The target was an IS200/IS605 family transposase from Pseudomonadota, an enzyme of the kind that moves DNA elements by cutting and rejoining single strands. The binder was a minibinder of 65 residues.

Target sequence: MKLQSGSHSVFNLKVHLVFVVAYRRKAISARILSDLHHWFSEACLYSGVELIEFSGESDHVHLLVGMKPSVRLSDLVRTLKSYSSSKIRLNHWVEIRKKLWGTRFWSRSYCAISVGDGATTEIIKRYIQQQDKPR

Starting binder sequence: NSKEERKRIKKLVKFAVRLLALVDDNDDSGESREKRKKALRAVRESVKKVFPNKPFDDIVRIVDF

Modelled complex:
């Protein structure tokens, strides 16, 4: 008997999320961005959410996520920010402490843009893919 | 066309990033509030260009403090 059978996750909402490093500090290196990709993928999987596209620059990141309408966006964002911030501090503290102002990694706010159709989704995916990644 | 739409999205995100940085842990001084209001207006104008026929609050959520 399969215990995981019958899971029918329906991803019918797509949301473009933007997180900014606190005070727009340029704290994201290429290594941190790569690790953030991994950690956001883990958090999305755990939350039952699809990470469709991810990239960023030295001071902000973009996520395109697919989720069911029942997922509370604020809870998802809280999970994404707290998990990634915790992991960054655990694995990159010496590097980032020199760059951050204050104690937070992420700005307290975020931007979420609902993506209503497939054409707009593809344009946003391409926009995210074309970010000027940090070194 | 899609090239123009990409340009509009790029501008929207540019203003959104600026606004997000301004809502960090600042006091409620009049200067700080005016900077945030100006940045929010820029985001709202950019949203109109990307989504001309939809209400701002239905498309974009900027959650602050």
């Amino acid at each position: 008997m399969k215990l995981q059978s019958g899971s029918h996750s329906v991803f019918n909402l797509k949301v473009h999320l933007v997180f900014v490093v606190a005070y727009r500090r340029k704290a994201i290196s290429a290594r941190i961005l790569s690790d953030l990709h991994h950690w956001f993928s883990e958090a999305c999987l755990y939350s039952g959410v699809e990470l469709i596209e991810f990239s960023g620059e030295s001071d902000h990141v973009h996520l395109l996520v697919g989720m069911k309408p029942s997922v509370r966006l604020s809870d998802l964002v809280r999970t994404l920010k707290s998990y990634s911030s915790s992991k960054i501090r655990l694995n990159h503290w010496v590097e980032i402490r020199k760059k951050l102002w204050g104690t937070r990694f992420w700005s307290r706010s975020y931007c979420a843009i609902s993506v209503g159709d497939g054409a707009t989704t593809e344009i946003i995916k391409r926009y995210i893919q074309q970010q000027d990644k940090p070194r | 066309n899609s090239k123009e739409e990409r340009k509009r999205i790029k501008k929207l995100v540019k203003f959104a990033v600026r606004l997000l940085a301004l809502v960090d842990d600042n006091d409620d001084s009049g200067e700080s509030r005016e900077k945030r209001k100006k940045a929010l207006r820029a985001v709202r104008e950019s949203v109109k260009k990307v989504f001309p026929n939809k209400p701002f609050d239905d498309i974009v959520r900027i959650v602050d403090f």

All structures and outcomes described here were computed; no experiment has yet tested them, and they stand as model predictions only.

In the starting pose, the binder met the target through its first helix and a short strand near its C-terminus. Binder residues I9, L12, V13, A16, V17 and L20 laid a largely nonpolar helical face over the target's strands and over I123 and Y127 on a target helix. At the far end of that helix, binder D24 formed a salt bridge with target R104 and hydrogen bonds to S107 and to the backbone of Y23. Binder R61 and V63 paired backbone to backbone with target A112 and Y110, extending the target's sheet, and I59 did the same with S114. Binder R6 lay close to target R126, a like charge.

The first design carried E5→P/D58→E. E5, early in the first helix, rested against target I123, while D58, in the loop before the strand, only grazed S114. Predicted affinity was essentially unchanged, and the starting design remained the running best. P5 still lay against I123 and E58 still grazed S114, so the contacts gave no reason to expect a shift.

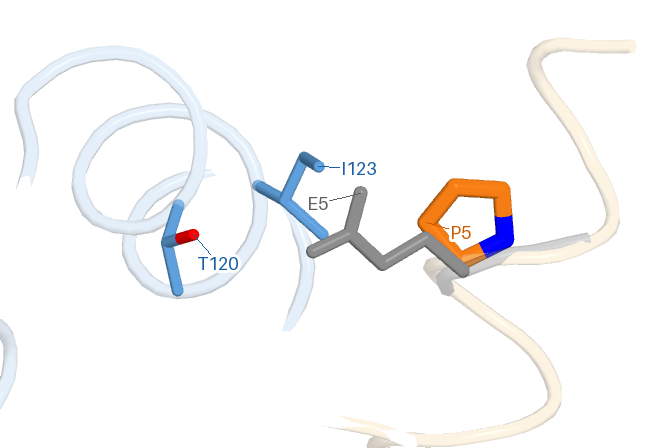
Substitution E5→P, with the old side chain in gray, the new one in orange and target residues T120 and I123 in blue. Dashes in these pictures mark polar contacts in a single prediction; a bond that most other predictions lack is treated as absent in the text.

The next design combined K10→H/D24→S. K10 lay against target Y127 in the middle of the interface; D24 made the polar contacts described above and also touched A22. The pair was predicted to stabilize the complex and became the new running best. H10 kept its place on Y127, whereas S24 retained only the hydrogen bond to S107. Elsewhere, R6 moved away from R126, I9 exchanged Y127 for I124, V13 exchanged H62 for H16, and V17 gained V18. An aromatic ring against Y127 may have suited this spot, but the two substitutions were not separated.

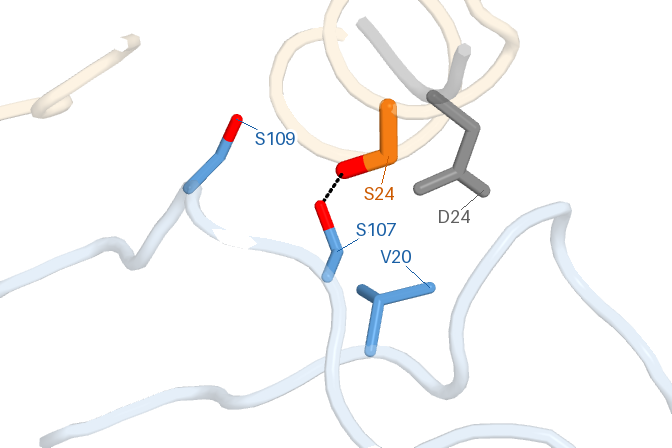
Substitution D24→S near target residues V20, S107 and S109, with the old binder laid onto the new pose.

V63→A was then tried alone. V63, in the binder's strand, paired through its backbone with target Y110 and covered the same residue with its side chain. No change in affinity was predicted, and the substitution was not kept. A63 preserved both contacts; F65 gained Y110 while V60 lost I113. Backbone pairing does not require a particular side chain, which probably explains the tolerance.

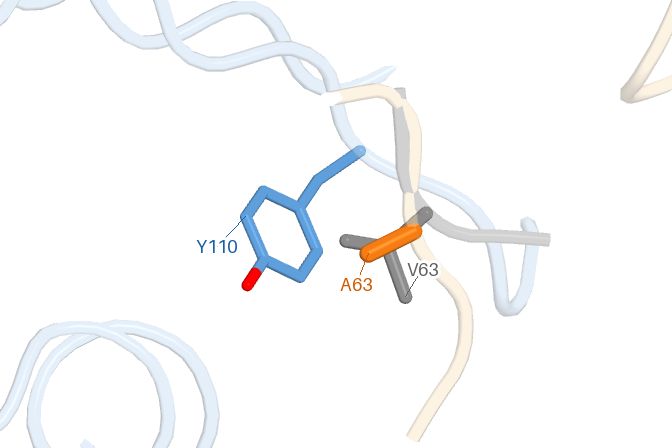
Substitution V63→A beside target residue Y110.

V13→I/D64→P followed. V13 sat on the first helix against target H16 and Y127, and D64, near the end of the strand, was hydrogen-bonded to S109. Predicted affinity increased, and both substitutions were carried forward. I13 touched the same two residues, P64 held S109 through its backbone, and I9 lost I124. The slightly larger nonpolar side chain at 13 may have filled the site better, though the contribution of P64 cannot be excluded.

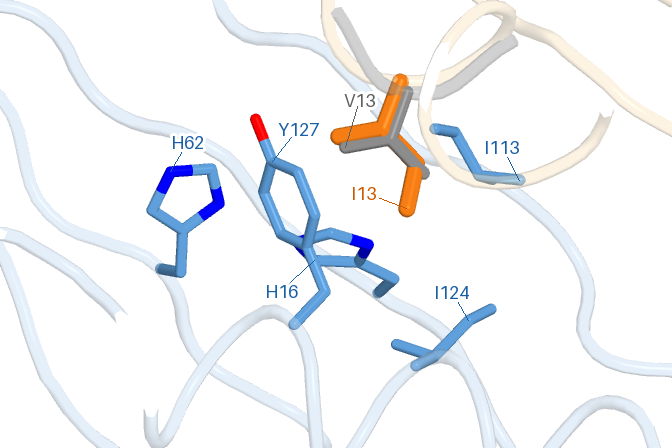
Substitution V13→I among target residues H16, H62, I113, I124 and Y127.

In the design with H10→V/D58→N, the first position again faced target Y127, and D58 made a backbone hydrogen bond to S114. The pair was expected to reduce affinity, so the running best stood. V10 still touched Y127 and N58 kept its backbone bond, so the listed contacts do not account for the loss. One possibility is that valine, lacking an aromatic ring, was a poorer partner for Y127.

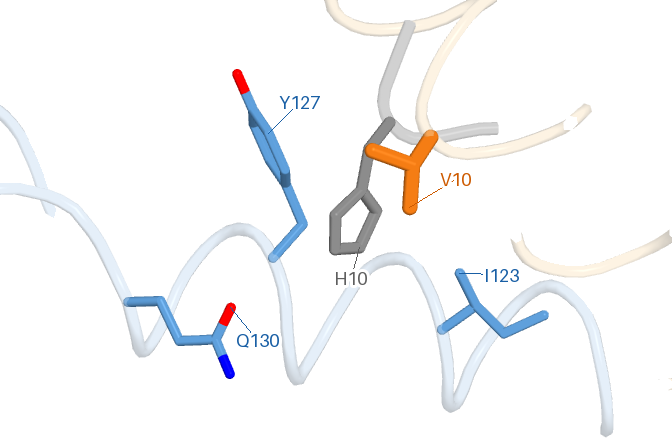
Substitution H10→V near target residues I123, Y127 and Q130.

I13→F/V60→E altered two nonpolar contacts: I13 against target H16 and Y127, and V60, in the strand, against I113. Together they were predicted to destabilize the complex severely, and they were dropped. The model no longer placed the binder with confidence, so no new contacts can be described. A negative charge facing I113 is a likely problem, as is the bulk of phenylalanine at 13, but the design does not tell them apart.

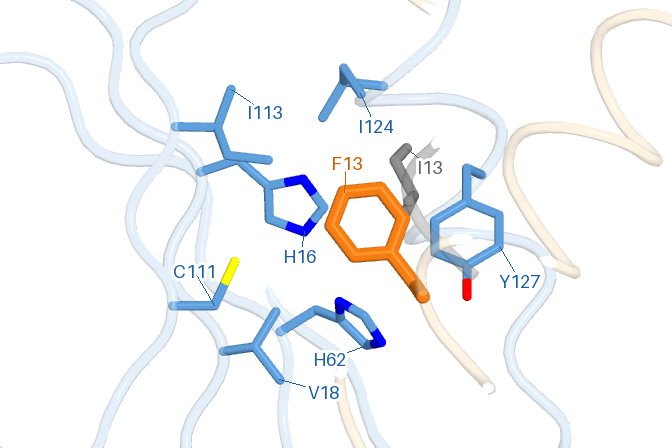
Substitution I13→F among target residues H16, V18, H62, C111, I113, I124 and Y127.

H10→K/V63→A returned lysine to position 10, against target Y127, and placed alanine again at 63, against Y110. Affinity was predicted to fall, and the running best was retained. Both new residues kept the contacts of the old ones. R61 gained Y110 and F65 gained backbone pairing with R108, but K14 lost Y127. Since V63→A had been neutral by itself in an earlier background, suspicion falls on the lysine, without proof.

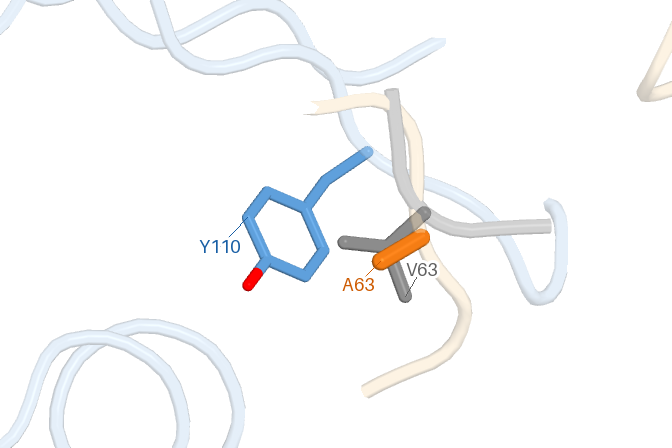
Substitution V63→A, made together with H10→K, beside target residue Y110.

F65→N changed the binder's last residue, whose ring lay against target R108. The computed affinity did not move appreciably, and F65 was kept. N65 stayed in contact with R108 and added backbone pairing with it, which may have made up for the lost ring.

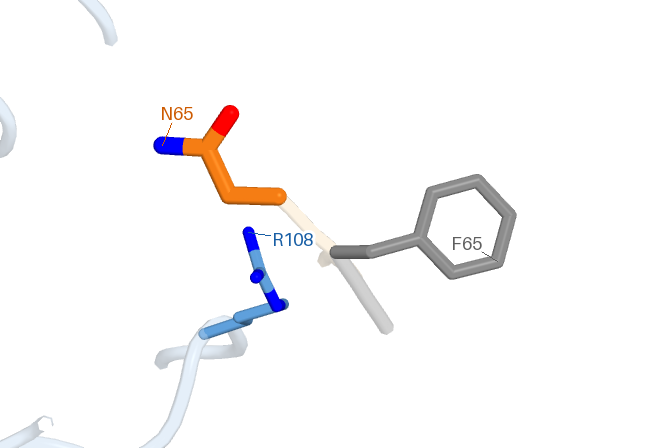
Substitution F65→N beside target residue R108.

The following design joined A16→S/R61→Y. A16, on the helix, made only light contact with target C111 and I113; R61, in the strand, paired through its backbone with A112. The complex was predicted to be less stable, and neither substitution was adopted. S16 touched its neighbors as lightly as before, while Y61 kept the pairing and added Y110. However, K14 lost Y127 and D58 lost its backbone bond to S114, losses that may have outweighed the new contact.

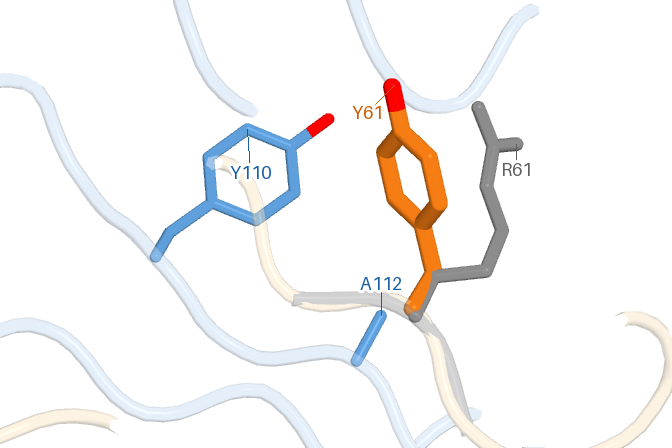
Substitution R61→Y near target residues Y110 and A112.

V43→L lay in the binder's second helix, where V43 had no steady contact with the target. This single substitution was predicted to enhance affinity and entered the running best. L43 did not reach the target either, although L12 now rested on I113. The contacts do not explain the gain directly; a larger nonpolar side chain may have improved packing within the binder.

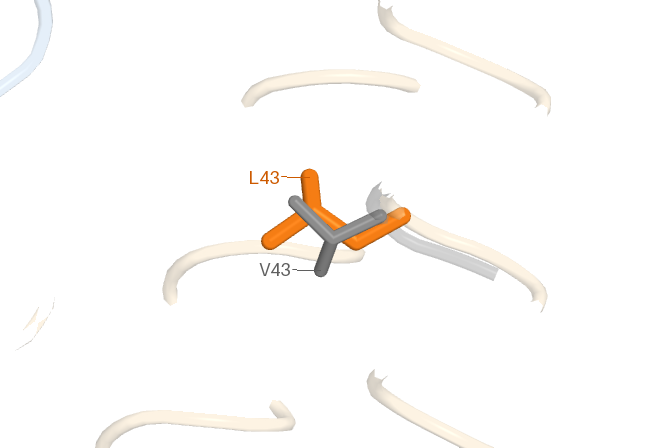
Substitution V43→L, with no target residue close enough to be drawn.

K54→Q was made in the loop before the strand, at another residue without steady target contact. The prediction was neutral, and K54 stayed. Q54 made no steady contact either, in keeping with a position outside the interface.

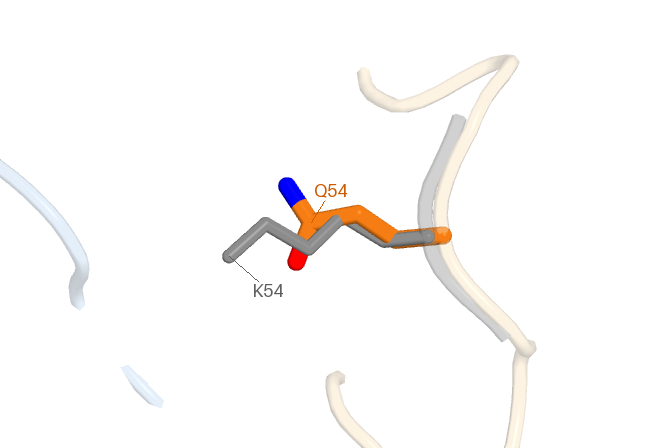
Substitution K54→Q, with no target residue close enough to be drawn.

L20→F/A21→S changed neighbors late in the first helix. L20 was buried against target V18, V20, S109, Y110 and C111, and A21 lay on R24. A large loss of affinity was predicted, and the pair was rejected. F20 touched the same five residues and S21 formed a hydrogen bond to R24, yet the rest of the helix changed partners: L12 lost I113, I13 exchanged H16 for I124, K14 lost Y127, A16 gained I113 and V17 gained Y127. The bulkier ring may have pushed the helix out of its preferred position.

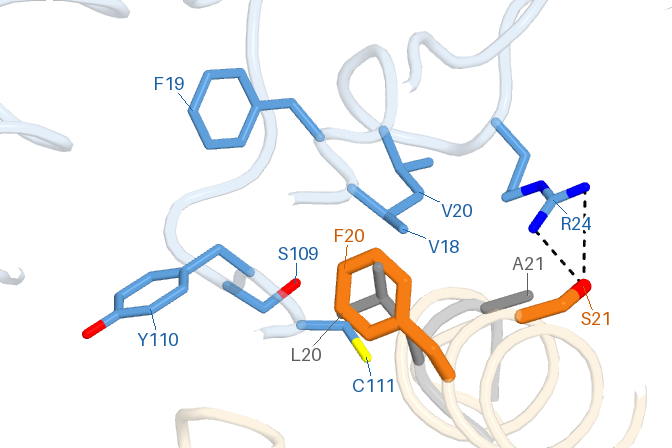
Substitutions L20→F and A21→S among target residues V18, F19, V20, R24, S109, Y110 and C111.

H10→Q/L12→K came next. H10 now lay on target Y127 and also hydrogen-bonded to the backbone of I123, while L12 covered I113. The two were predicted to destabilize the complex strongly, and the running best was unchanged. Again the binder could not be placed reliably. A charged lysine facing nonpolar I113 is a plausible cause, but the loss of H10 may have contributed.

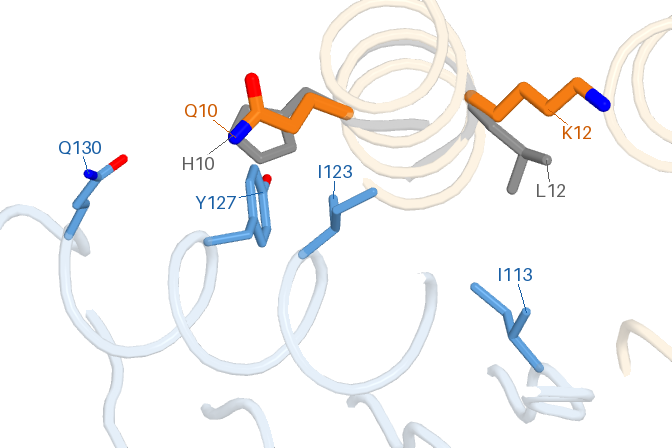
Substitutions H10→Q and L12→K near target residues I113, I123, Y127 and Q130.

P55→A affected a loop residue with no steady target contact. Predicted affinity stayed level, and P55 was retained. A55 made no contact; S24 lost its hydrogen bond to S109 but kept the one to S107, a change that apparently mattered little.

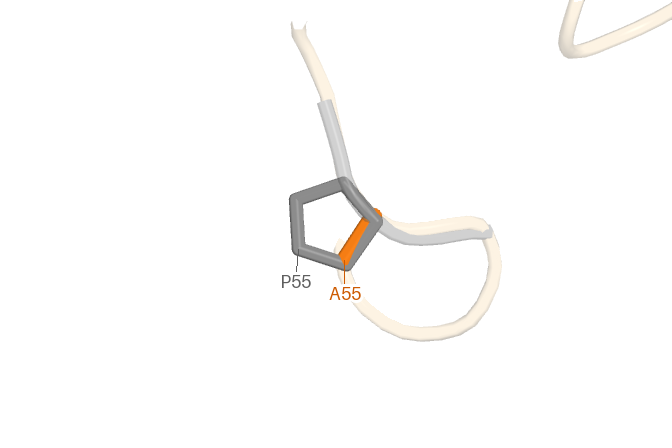
Substitution P55→A, with no target residue close enough to be drawn.

R6→L/A16→Q changed two helix positions, R6 against target I123 and A16 lightly against C111 and I113. The complex was predicted to be far weaker, and the substitutions were discarded. L6 hardly met I123. Q16 hydrogen-bonded to H16 and to the backbones of H16 and C111, and also touched V18, C111 and I113. Meanwhile K14 lost Y127 and D58 lost S114, while I13, L20 and R61 gained I124, F19 and L73. The longer side chain at 16 may have disturbed a close fit, despite its added bonds.

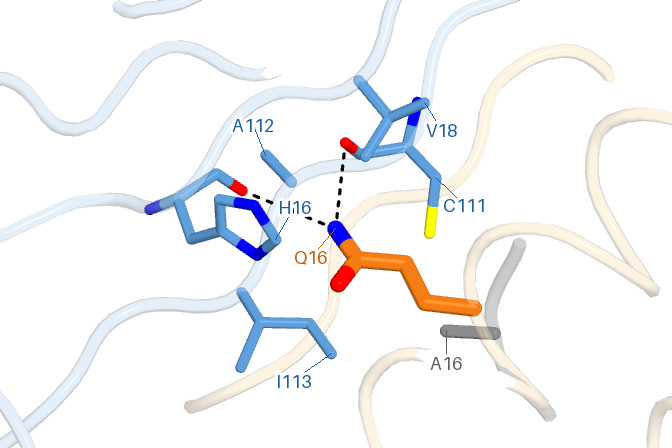
Substitution A16→Q among target residues H16, V18, C111, A112 and I113.

A21→D/D25→R exchanged residues near target R24, which A21 covered and D25 only brushed. Little difference in affinity was predicted, and the pair was not carried forward. D21 formed a salt bridge with R24, but R25 made no steady contact and S24 lost its hydrogen bonds to S107 and S109. The gain and the losses may have cancelled.

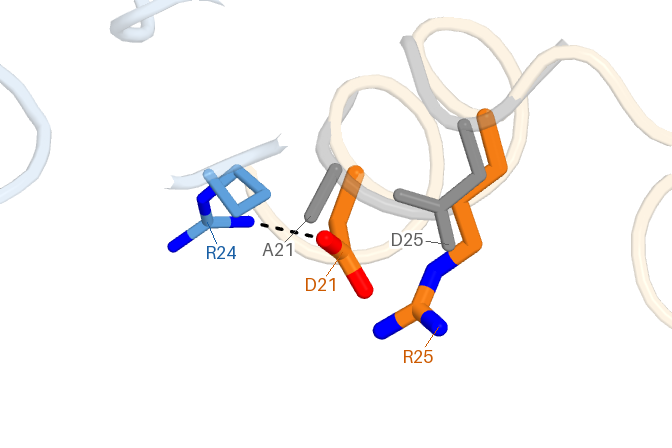
Substitutions A21→D and D25→R near target residue R24.

The overall best was therefore the design carrying K10→H, V13→I, D24→S, V43→L and D64→P, with a predicted affinity far above that of the starting design.

Final binder sequence: NSKEERKRIHKLIKFAVRLLALVSDNDDSGESREKRKKALRALRESVKKVFPNKPFDDIVRIVPF

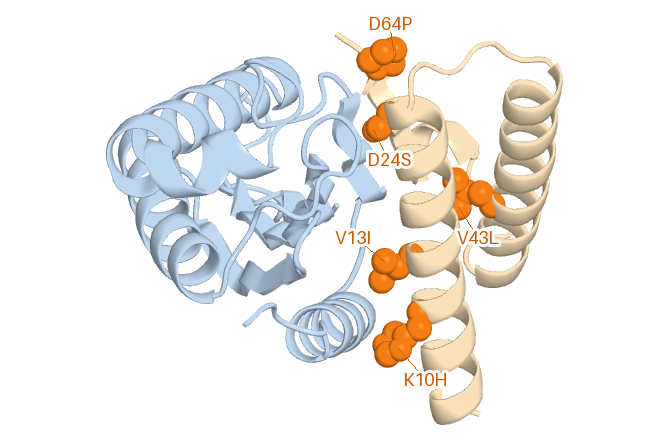
The whole final complex, with the target in pale blue, the binder in pale orange and the side chains that differ from the start as orange spheres.

Taken together, the predictions favored a binder whose first helix presents a nonpolar face to this target. Leucine suited position 12, against I113, and position 20, against V18, V20 and C111; isoleucine suited 13, between H16 and Y127. Position 16 called for a small residue, since both serine and glutamine appeared only in weakened designs. At position 10, histidine was preferred beside Y127 and I123: designs with valine, lysine or glutamine there all fared worse, though each carried a second substitution. Serine at 24 served well as a small polar partner for S107 and S109. In the strand, backbone pairing with Y110 and A112 carried much of the contact, with a nonpolar residue at 60 facing I113; position 63 accepted alanine when changed alone. Positions 5, 54, 55 and 65 were permissive in the changes tried. The predictions advise against charge facing I113 and against added bulk at 13, 16 or 20, although those warnings rest on paired substitutions and remain provisional.